The target is a DUF5615 domain-containing protein: MKFLIDVCLGVLIEKKLSESFNYDFKNIRDIDSQMEDTNILKIAYNEKRIIITSDKDFGELIFKNKMKHHGILLLKFDDLPFNNRVDAIINILKNYNKYLDNNFCVYHNNKLRIKKL

The starting binder is a nanobody, with both chains numbered sequentially: DVQLVESGGGSVQAGGSLRLSCAASGKTDDLIIMGWFRQAPGKEREGVAAGDRITGPTYYADSVKGRFTVSLDNAENTVYLQMNSLKPEDTALYYCAAMDYLGGPRLAPENYNYWGQGTQVTVSS

Predicted structure:
Amino acid sequence: MKFLIDVCLGVLIEKKLSESFNYDFKNIRDIDSQMEDTNILKIAYNEKRIIITSDKDFGELIFKNKMKHHGILLLKFDDLPFNNRVDAIINILKNYNKYLDNNFCVYHNNKLRIKKL
Amino acid sequence: DVQLVESGGGSVQAGGSLRLSCAASGKTDDLIIMGWFRQAPGKEREGVAAGDRITGPTYYADSVKGRFTVSLDNAENTVYLQMNSLKPEDTALYYCAAMDYLGGPRLAPENYNYWGQGTQVTVSS
């Protein structure tokens, strides 16, 4: 599985994910830490990567602006302690990875939802 | 909002078969799991069978494995329960239910947020 990690998740989460999985992770921070969301979507679409982000603005780009994607995991967990945020992402990528491909997924309050156009 | 409407219940002799249907309407695109539950008089509601609309797996209570089959028609937003080799202990009010999230066991009724009104199945000896 191939992922594109948005800068909003932070460097410590980027490191924890690369240590926990053999997936192909690409970090936006390593390309351009100030990249516009529309360009993040273009890179992810062209490279067939699932975007992992906490930026709610991706919802508008997908549902209002109809931009193409190969999967988006939107994490609404900013109210959680760091270790709980890490545990949530690891659990999703381990146990729910089959749901992420080509889907807009929202994680909030210990629940993973799939949103459709 | 999602509405679930069951049909296909009825009376049958032991060893017989019935097929239940449940049609979902409303905001059905967010549904991930659809399943069947039952409640006999004086007993708690229990999970029978469920199907995953996204990844395809099916789940069964041990008491119905090999006799019941859940199937999904995602184009029609419908879940079916084929009940074969029916026994008197299968007599219950059968409910359709749906879950629009992941985060718990598939046959636990407390994890389902949409419910039908139920259809009666009666199996006589």

All structures and binding outcomes here are computed predictions, not measurements.

## Y101I

Is predicted binding gained or reduced with Y101I? Reduced, and sharply. In the binder's CDR3 loop, Tyr101 rests against the target's Lys111 and Arg113. With isoleucine there, the binder cannot be placed reliably on the target. A flat aromatic ring probably suits these long, positively charged side chains better than a compact branched group does. The starting sequence remains the working design.

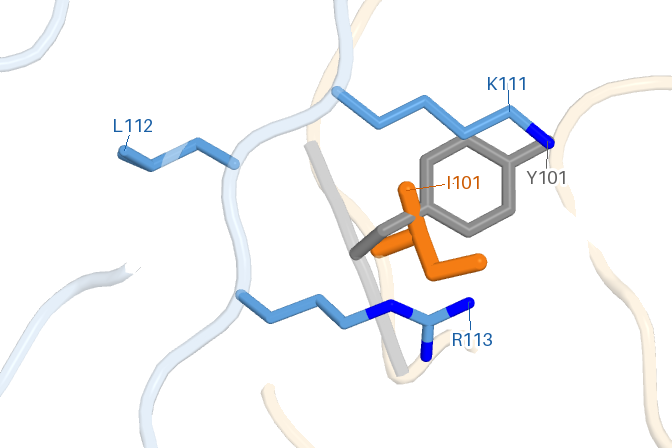
Y101I, with the old side chain in gray, the new one in orange, and target residues Lys111, Leu112 and Arg113 in blue. Each close-up shows one of several predicted models, with close polar atoms joined by dashes; only those that persist from model to model count as bonds in the text.

## D30E+I54F

Does D30E+I54F tighten or loosen the modelled complex? It tightens it greatly. Asp30 in CDR1 only grazes the target, whereas the longer Glu30 forms a salt bridge with target Lys115 and a hydrogen bond to the backbone of Lys116. In CDR2, Phe54 takes over from isoleucine against target Tyr99 and Ile114. This variant alone cannot apportion the credit, and both substitutions enter the working design.

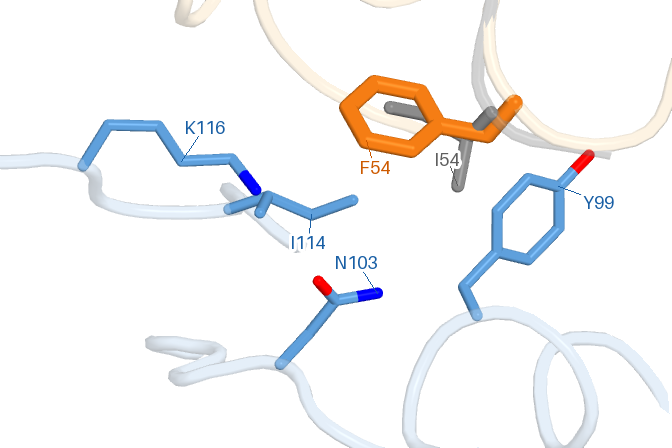
I54F beside target Tyr99, Asn103, Ile114 and Lys116.

## Y101H

Does Y101H damage the interface? Yes, binding is predicted to suffer. The binder's His101 still lies against target Lys111 and Arg113, but its smaller, more polar ring may offer them less surface and weaker cation–π attraction. Tyrosine stays.

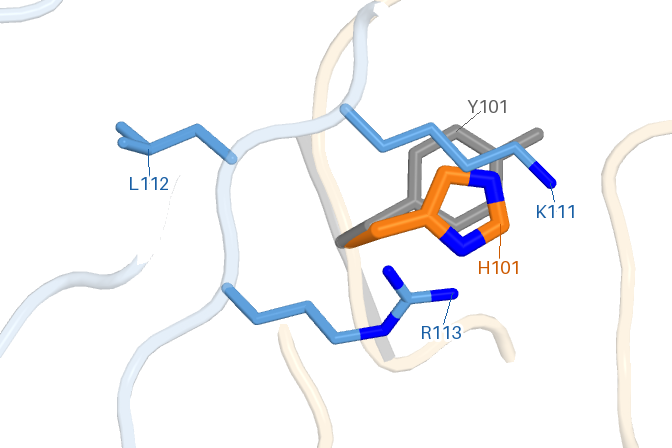
Y101H with target Lys111, Leu112 and Arg113.

## T55Y+R106L

Is the T55Y+R106L variant a weaker or stronger partner for the target? Apparently neither, as the prediction is about level with the working design. Tyr55 in CDR2 meets target Lys98 and Tyr99, just as threonine does. In CDR3, Arg106 brushes target Tyr96, while Leu106 makes no lasting contact. The substitutions could each be neutral or could cancel out, and neither is kept.

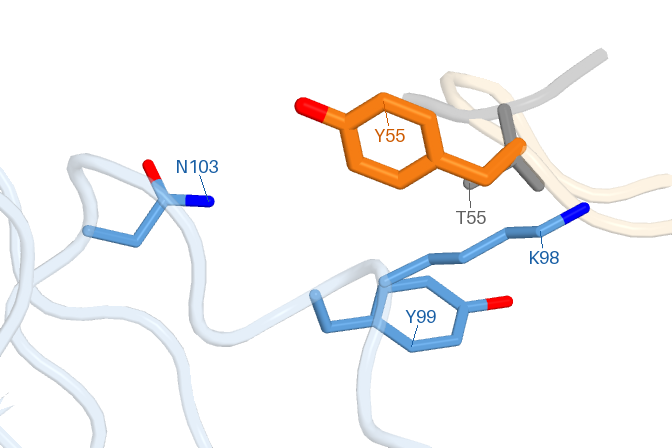
T55Y near target Lys98, Tyr99 and Asn103.

## D52I

Is the D52I version a better binder than the working design? No, it is predicted to be far poorer. Asp52 in CDR2 hydrogen-bonds to target Tyr99, which isoleucine can only lean against. The binder's Phe54 also loses contact with target Tyr99 and Ile114, suggesting that the bond helps position the loop. A new hydrogen bond from binder Arg106 to target Tyr96 does not compensate, and Asp52 stays.

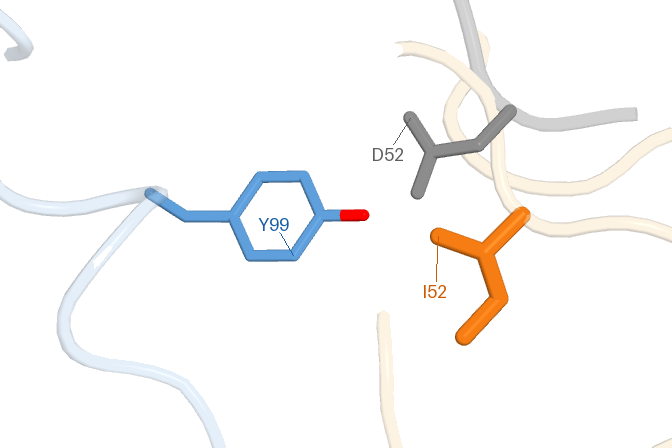
D52I next to target Tyr99.

## F54G+Y101L

Does F54G+Y101L give a better, worse or equivalent binder? A much worse one, by prediction. Glycine removes the binder's ring from target Tyr99 and Ile114, and leucine replaces the ring facing target Lys111 and Arg113. No dependable arrangement of the complex emerges, so there are no new contacts to interpret. Either loss could be responsible, and both substitutions are dropped.

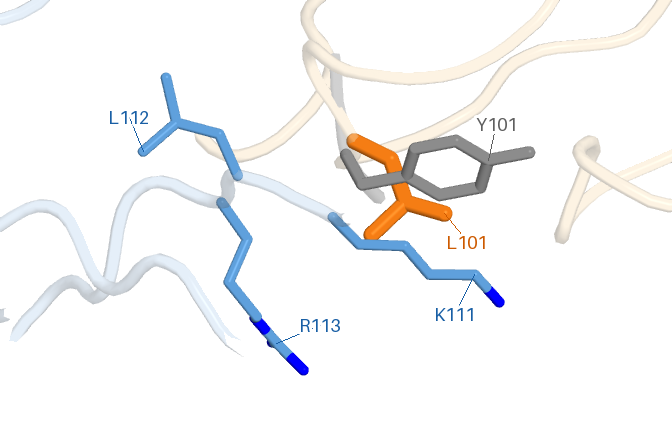
Y101L alongside target Lys111, Leu112 and Arg113.

## T55I

Is computed binding gained or reduced with T55I? Gained. Binder position 55 touches target Lys98 and Tyr99 both before and after. Isoleucine keeps threonine's branching but trades the hydroxyl for hydrocarbon, which plausibly suits the tyrosine ring and the lysine's nonpolar stem. Ile55 joins the working design.

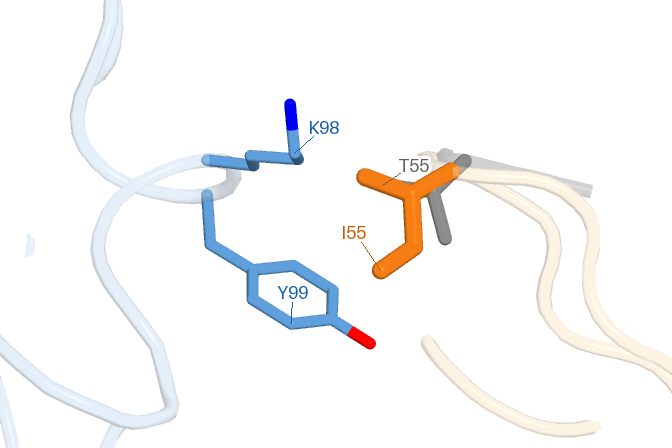
T55I with target Lys98 and Tyr99.

## D52I alongside Ile55

With Ile55 now in the binder, does D52I tighten or loosen the modelled complex? It loosens it severely. The hydrogen bond to target Tyr99 disappears again, binder Glu30 loses its salt bridge to target Lys115, and binder Phe54 leaves target Ile114. New contacts from the binder's Ile32 and Arg106 to target Tyr99 and Tyr96, respectively, do not make up the difference. Asp52 is retained.

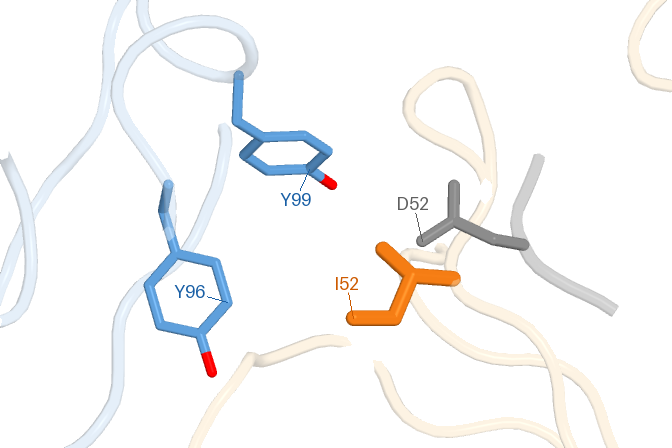
D52I near target Tyr96 and Tyr99.

## R106I

Would R106I harm the interface? No, it is expected to benefit binding. The binder's Arg106 only skims target Tyr96 and Tyr99, and Ile106 has no consistent partner, so the contacts do not explain the gain. Losing a positive charge near a lysine-rich surface might help, although leucine here brings no net gain when paired with T55Y. Ile106 is carried forward.

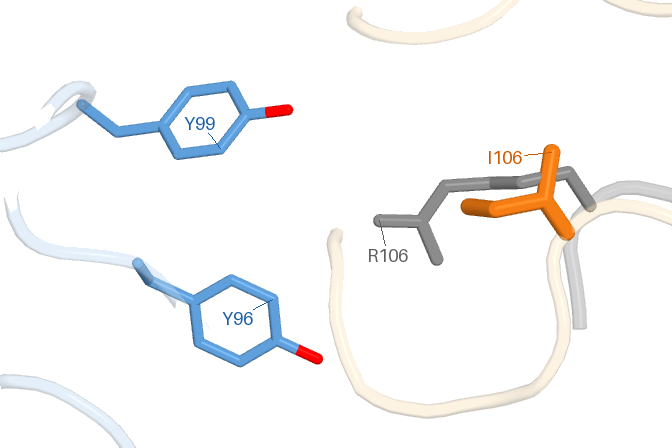
R106I with target Tyr96 and Tyr99.

## E30D

Is the E30D variant a weaker or stronger partner? Weaker, according to the prediction. Shortening the binder's side chain by one carbon preserves its charge but forfeits the salt bridge to target Lys115 and the hydrogen bond to the Lys116 backbone. This reversal isolates part of D30E+I54F and shows that glutamate contributes, probably through its reach. Glu30 stays.

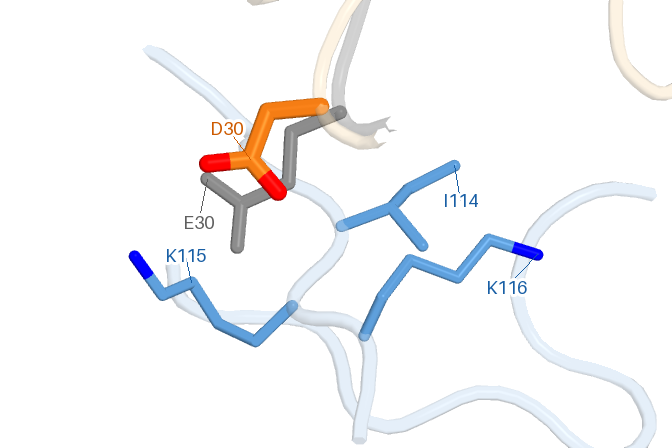
E30D beside target Ile114, Lys115 and Lys116.

## Y101I+L102I

Does Y101I+L102I improve on the working design? No, its predicted binding is far poorer. In CDR3, Ile101 still meets target Lys111 and Arg113, though without a ring. Ile102 keeps leucine's contacts with target Tyr96 and Tyr99 and its backbone hydrogen bond with Leu112, but no longer nestles against that residue. Y101I is already costly alone in the starting design, so the effect of L102I remains uncertain. Neither is adopted.

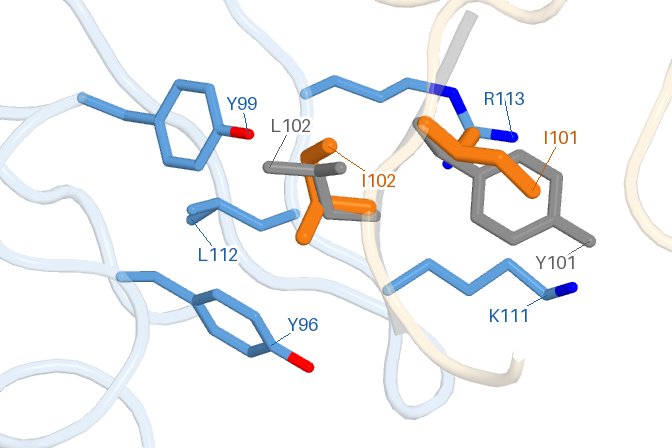
Y101I+L102I among target Tyr96, Tyr99, Lys111, Leu112 and Arg113.

## I32T

How would you rate I32T: better, worse or equivalent? Far worse, as modelled. Ile32 in CDR1 sits against target Ile114, which the smaller, polar threonine hardly reaches. The likely cost is a hydrophobic contact that shields both side chains from water. The working design keeps Ile32.

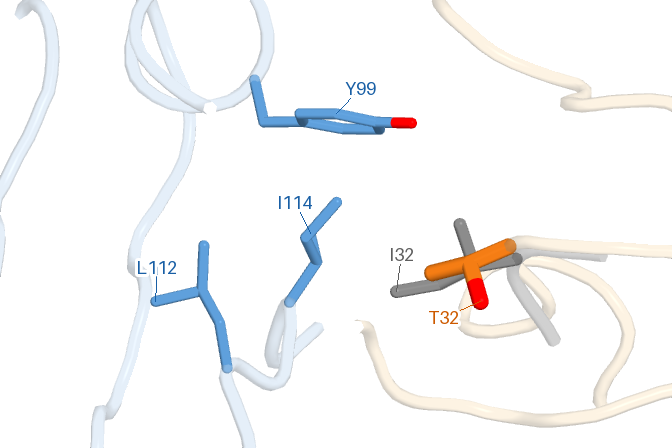
I32T near target Tyr99, Leu112 and Ile114.

## F54W+G103N

Does predicted binding rise or fall with F54W+G103N? It falls steeply. The binder's Trp54 retains phenylalanine's contacts with target Tyr99, Ile114 and Lys116, and adds target Asn103. The binder's own position 103, which as glycine lightly touches target Tyr96 and Asn110, gains a hydrogen bond to the Asn110 backbone. These added contacts leave the loss unexplained. Tryptophan may be too bulky, or CDR3 may need glycine's flexibility. Both substitutions are set aside.

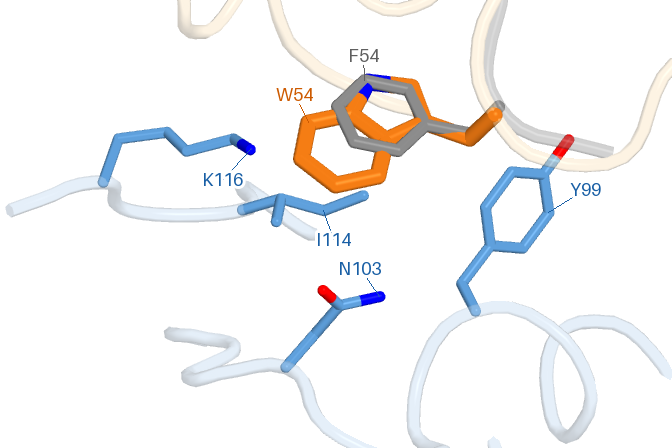
F54W with target Tyr99, Asn103, Ile114 and Lys116.

## E30L

In the model, does E30L tighten or loosen the complex? It loosens it greatly. Leucine at binder position 30 can form neither the salt bridge to target Lys115 nor the side-chain hydrogen bond to the Lys116 backbone, and it merely grazes Ile114. The backbone of binder Gly103 gains a hydrogen bond to target Tyr96, apparently too little to offset this. Glu30 remains.

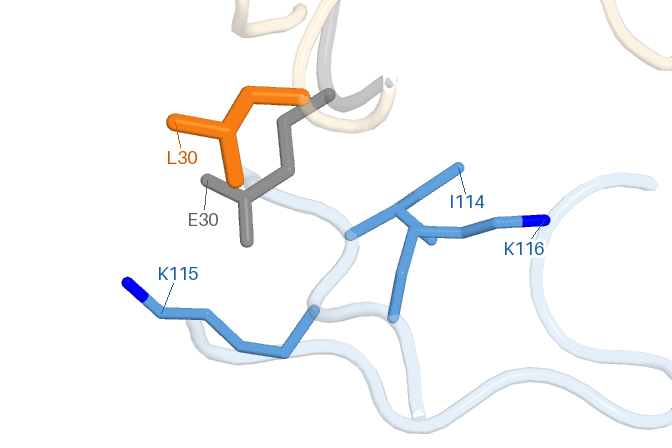
E30L alongside target Ile114, Lys115 and Lys116.

## D29R+Y101V

Does D29R+Y101V hurt the interface? Yes, binding is expected to suffer badly. In CDR1, Arg29 keeps aspartate's contact with target Lys116 and adds a hydrogen bond to the Leu117 backbone, but brings like charges together. Binder Val101 still touches target Lys111 and Arg113. Loss of the ring fits the other results at position 101, though either substitution could contribute. Neither is kept.

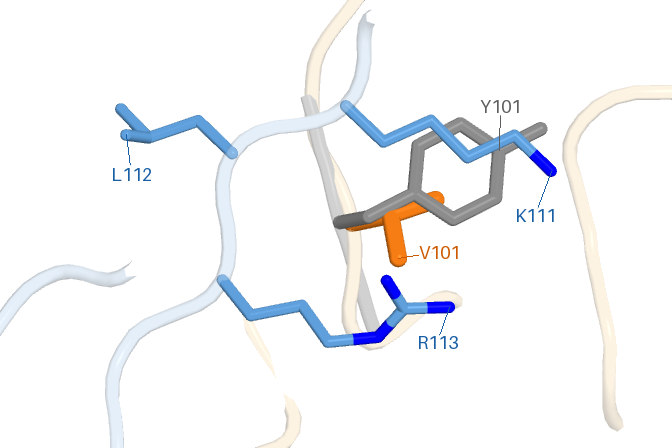
Y101V beside target Lys111, Leu112 and Arg113.

## D29Y

Is the D29Y variant a weaker or stronger partner for the target? Weaker, the model suggests. The binder's Tyr29 lies against target Lys116 as aspartate does, so the difference may be the lost negative charge beside that lysine. Asp29 stays.

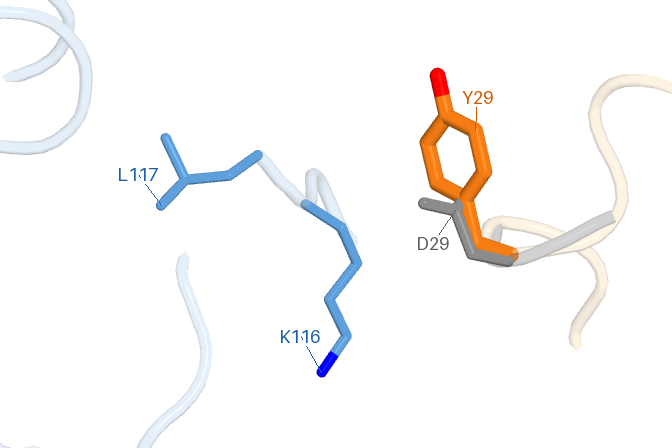
D29Y with target Lys116 and Leu117.

## What the target asks of a binder

The best design overall carries D30E+I54F+T55I+R106I and is predicted, with a confidently modelled interface, to bind far better than the starting nanobody: DVQLVESGGGSVQAGGSLRLSCAASGKTDELIIMGWFRQAPGKEREGVAAGDRFIGPTYYADSVKGRFTVSLDNAENTVYLQMNSLKPEDTALYYCAAMDYLGGPILAPENYNYWGQGTQVTVSS

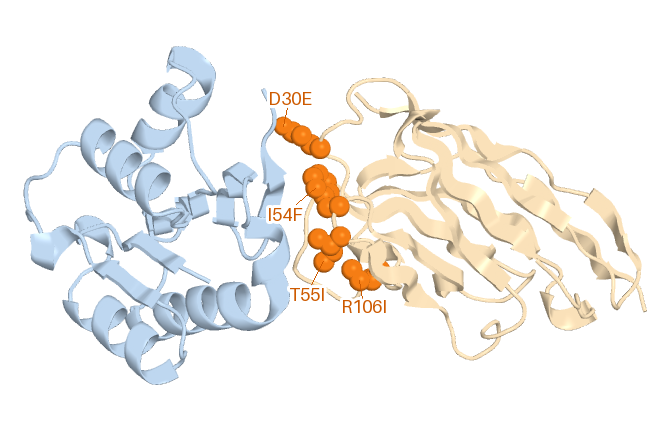
The whole final complex, with the target in pale blue, the binder in pale orange, and side chains that differ from the start as orange spheres.

The predictions favor acidic binder residues facing the target's basic ones. Glu30 has the length to reach target Lys115, Asp29 sits beside target Lys116, and Asp100, which is never varied, pairs with target Arg113.

They also favor nonpolar cover for the target's Tyr99 and Ile114, supplied by binder Ile32, Phe54 and Ile55, with Asp52 providing a hydrogen bond to that tyrosine. In CDR3, the preferred arrangement lays Tyr101 against target Lys111 and Arg113 and pairs the backbone of Leu102 with target Leu112. Isoleucine is preferred to arginine at binder position 106, for reasons the contacts do not reveal.

In the binder, the predictions argue against replacing Tyr101 with a smaller side chain, shortening Glu30, removing the acids at positions 29, 30 or 52, or making position 32 small and polar. Extra contacts alone are no assurance of better predicted binding, as F54W+G103N shows.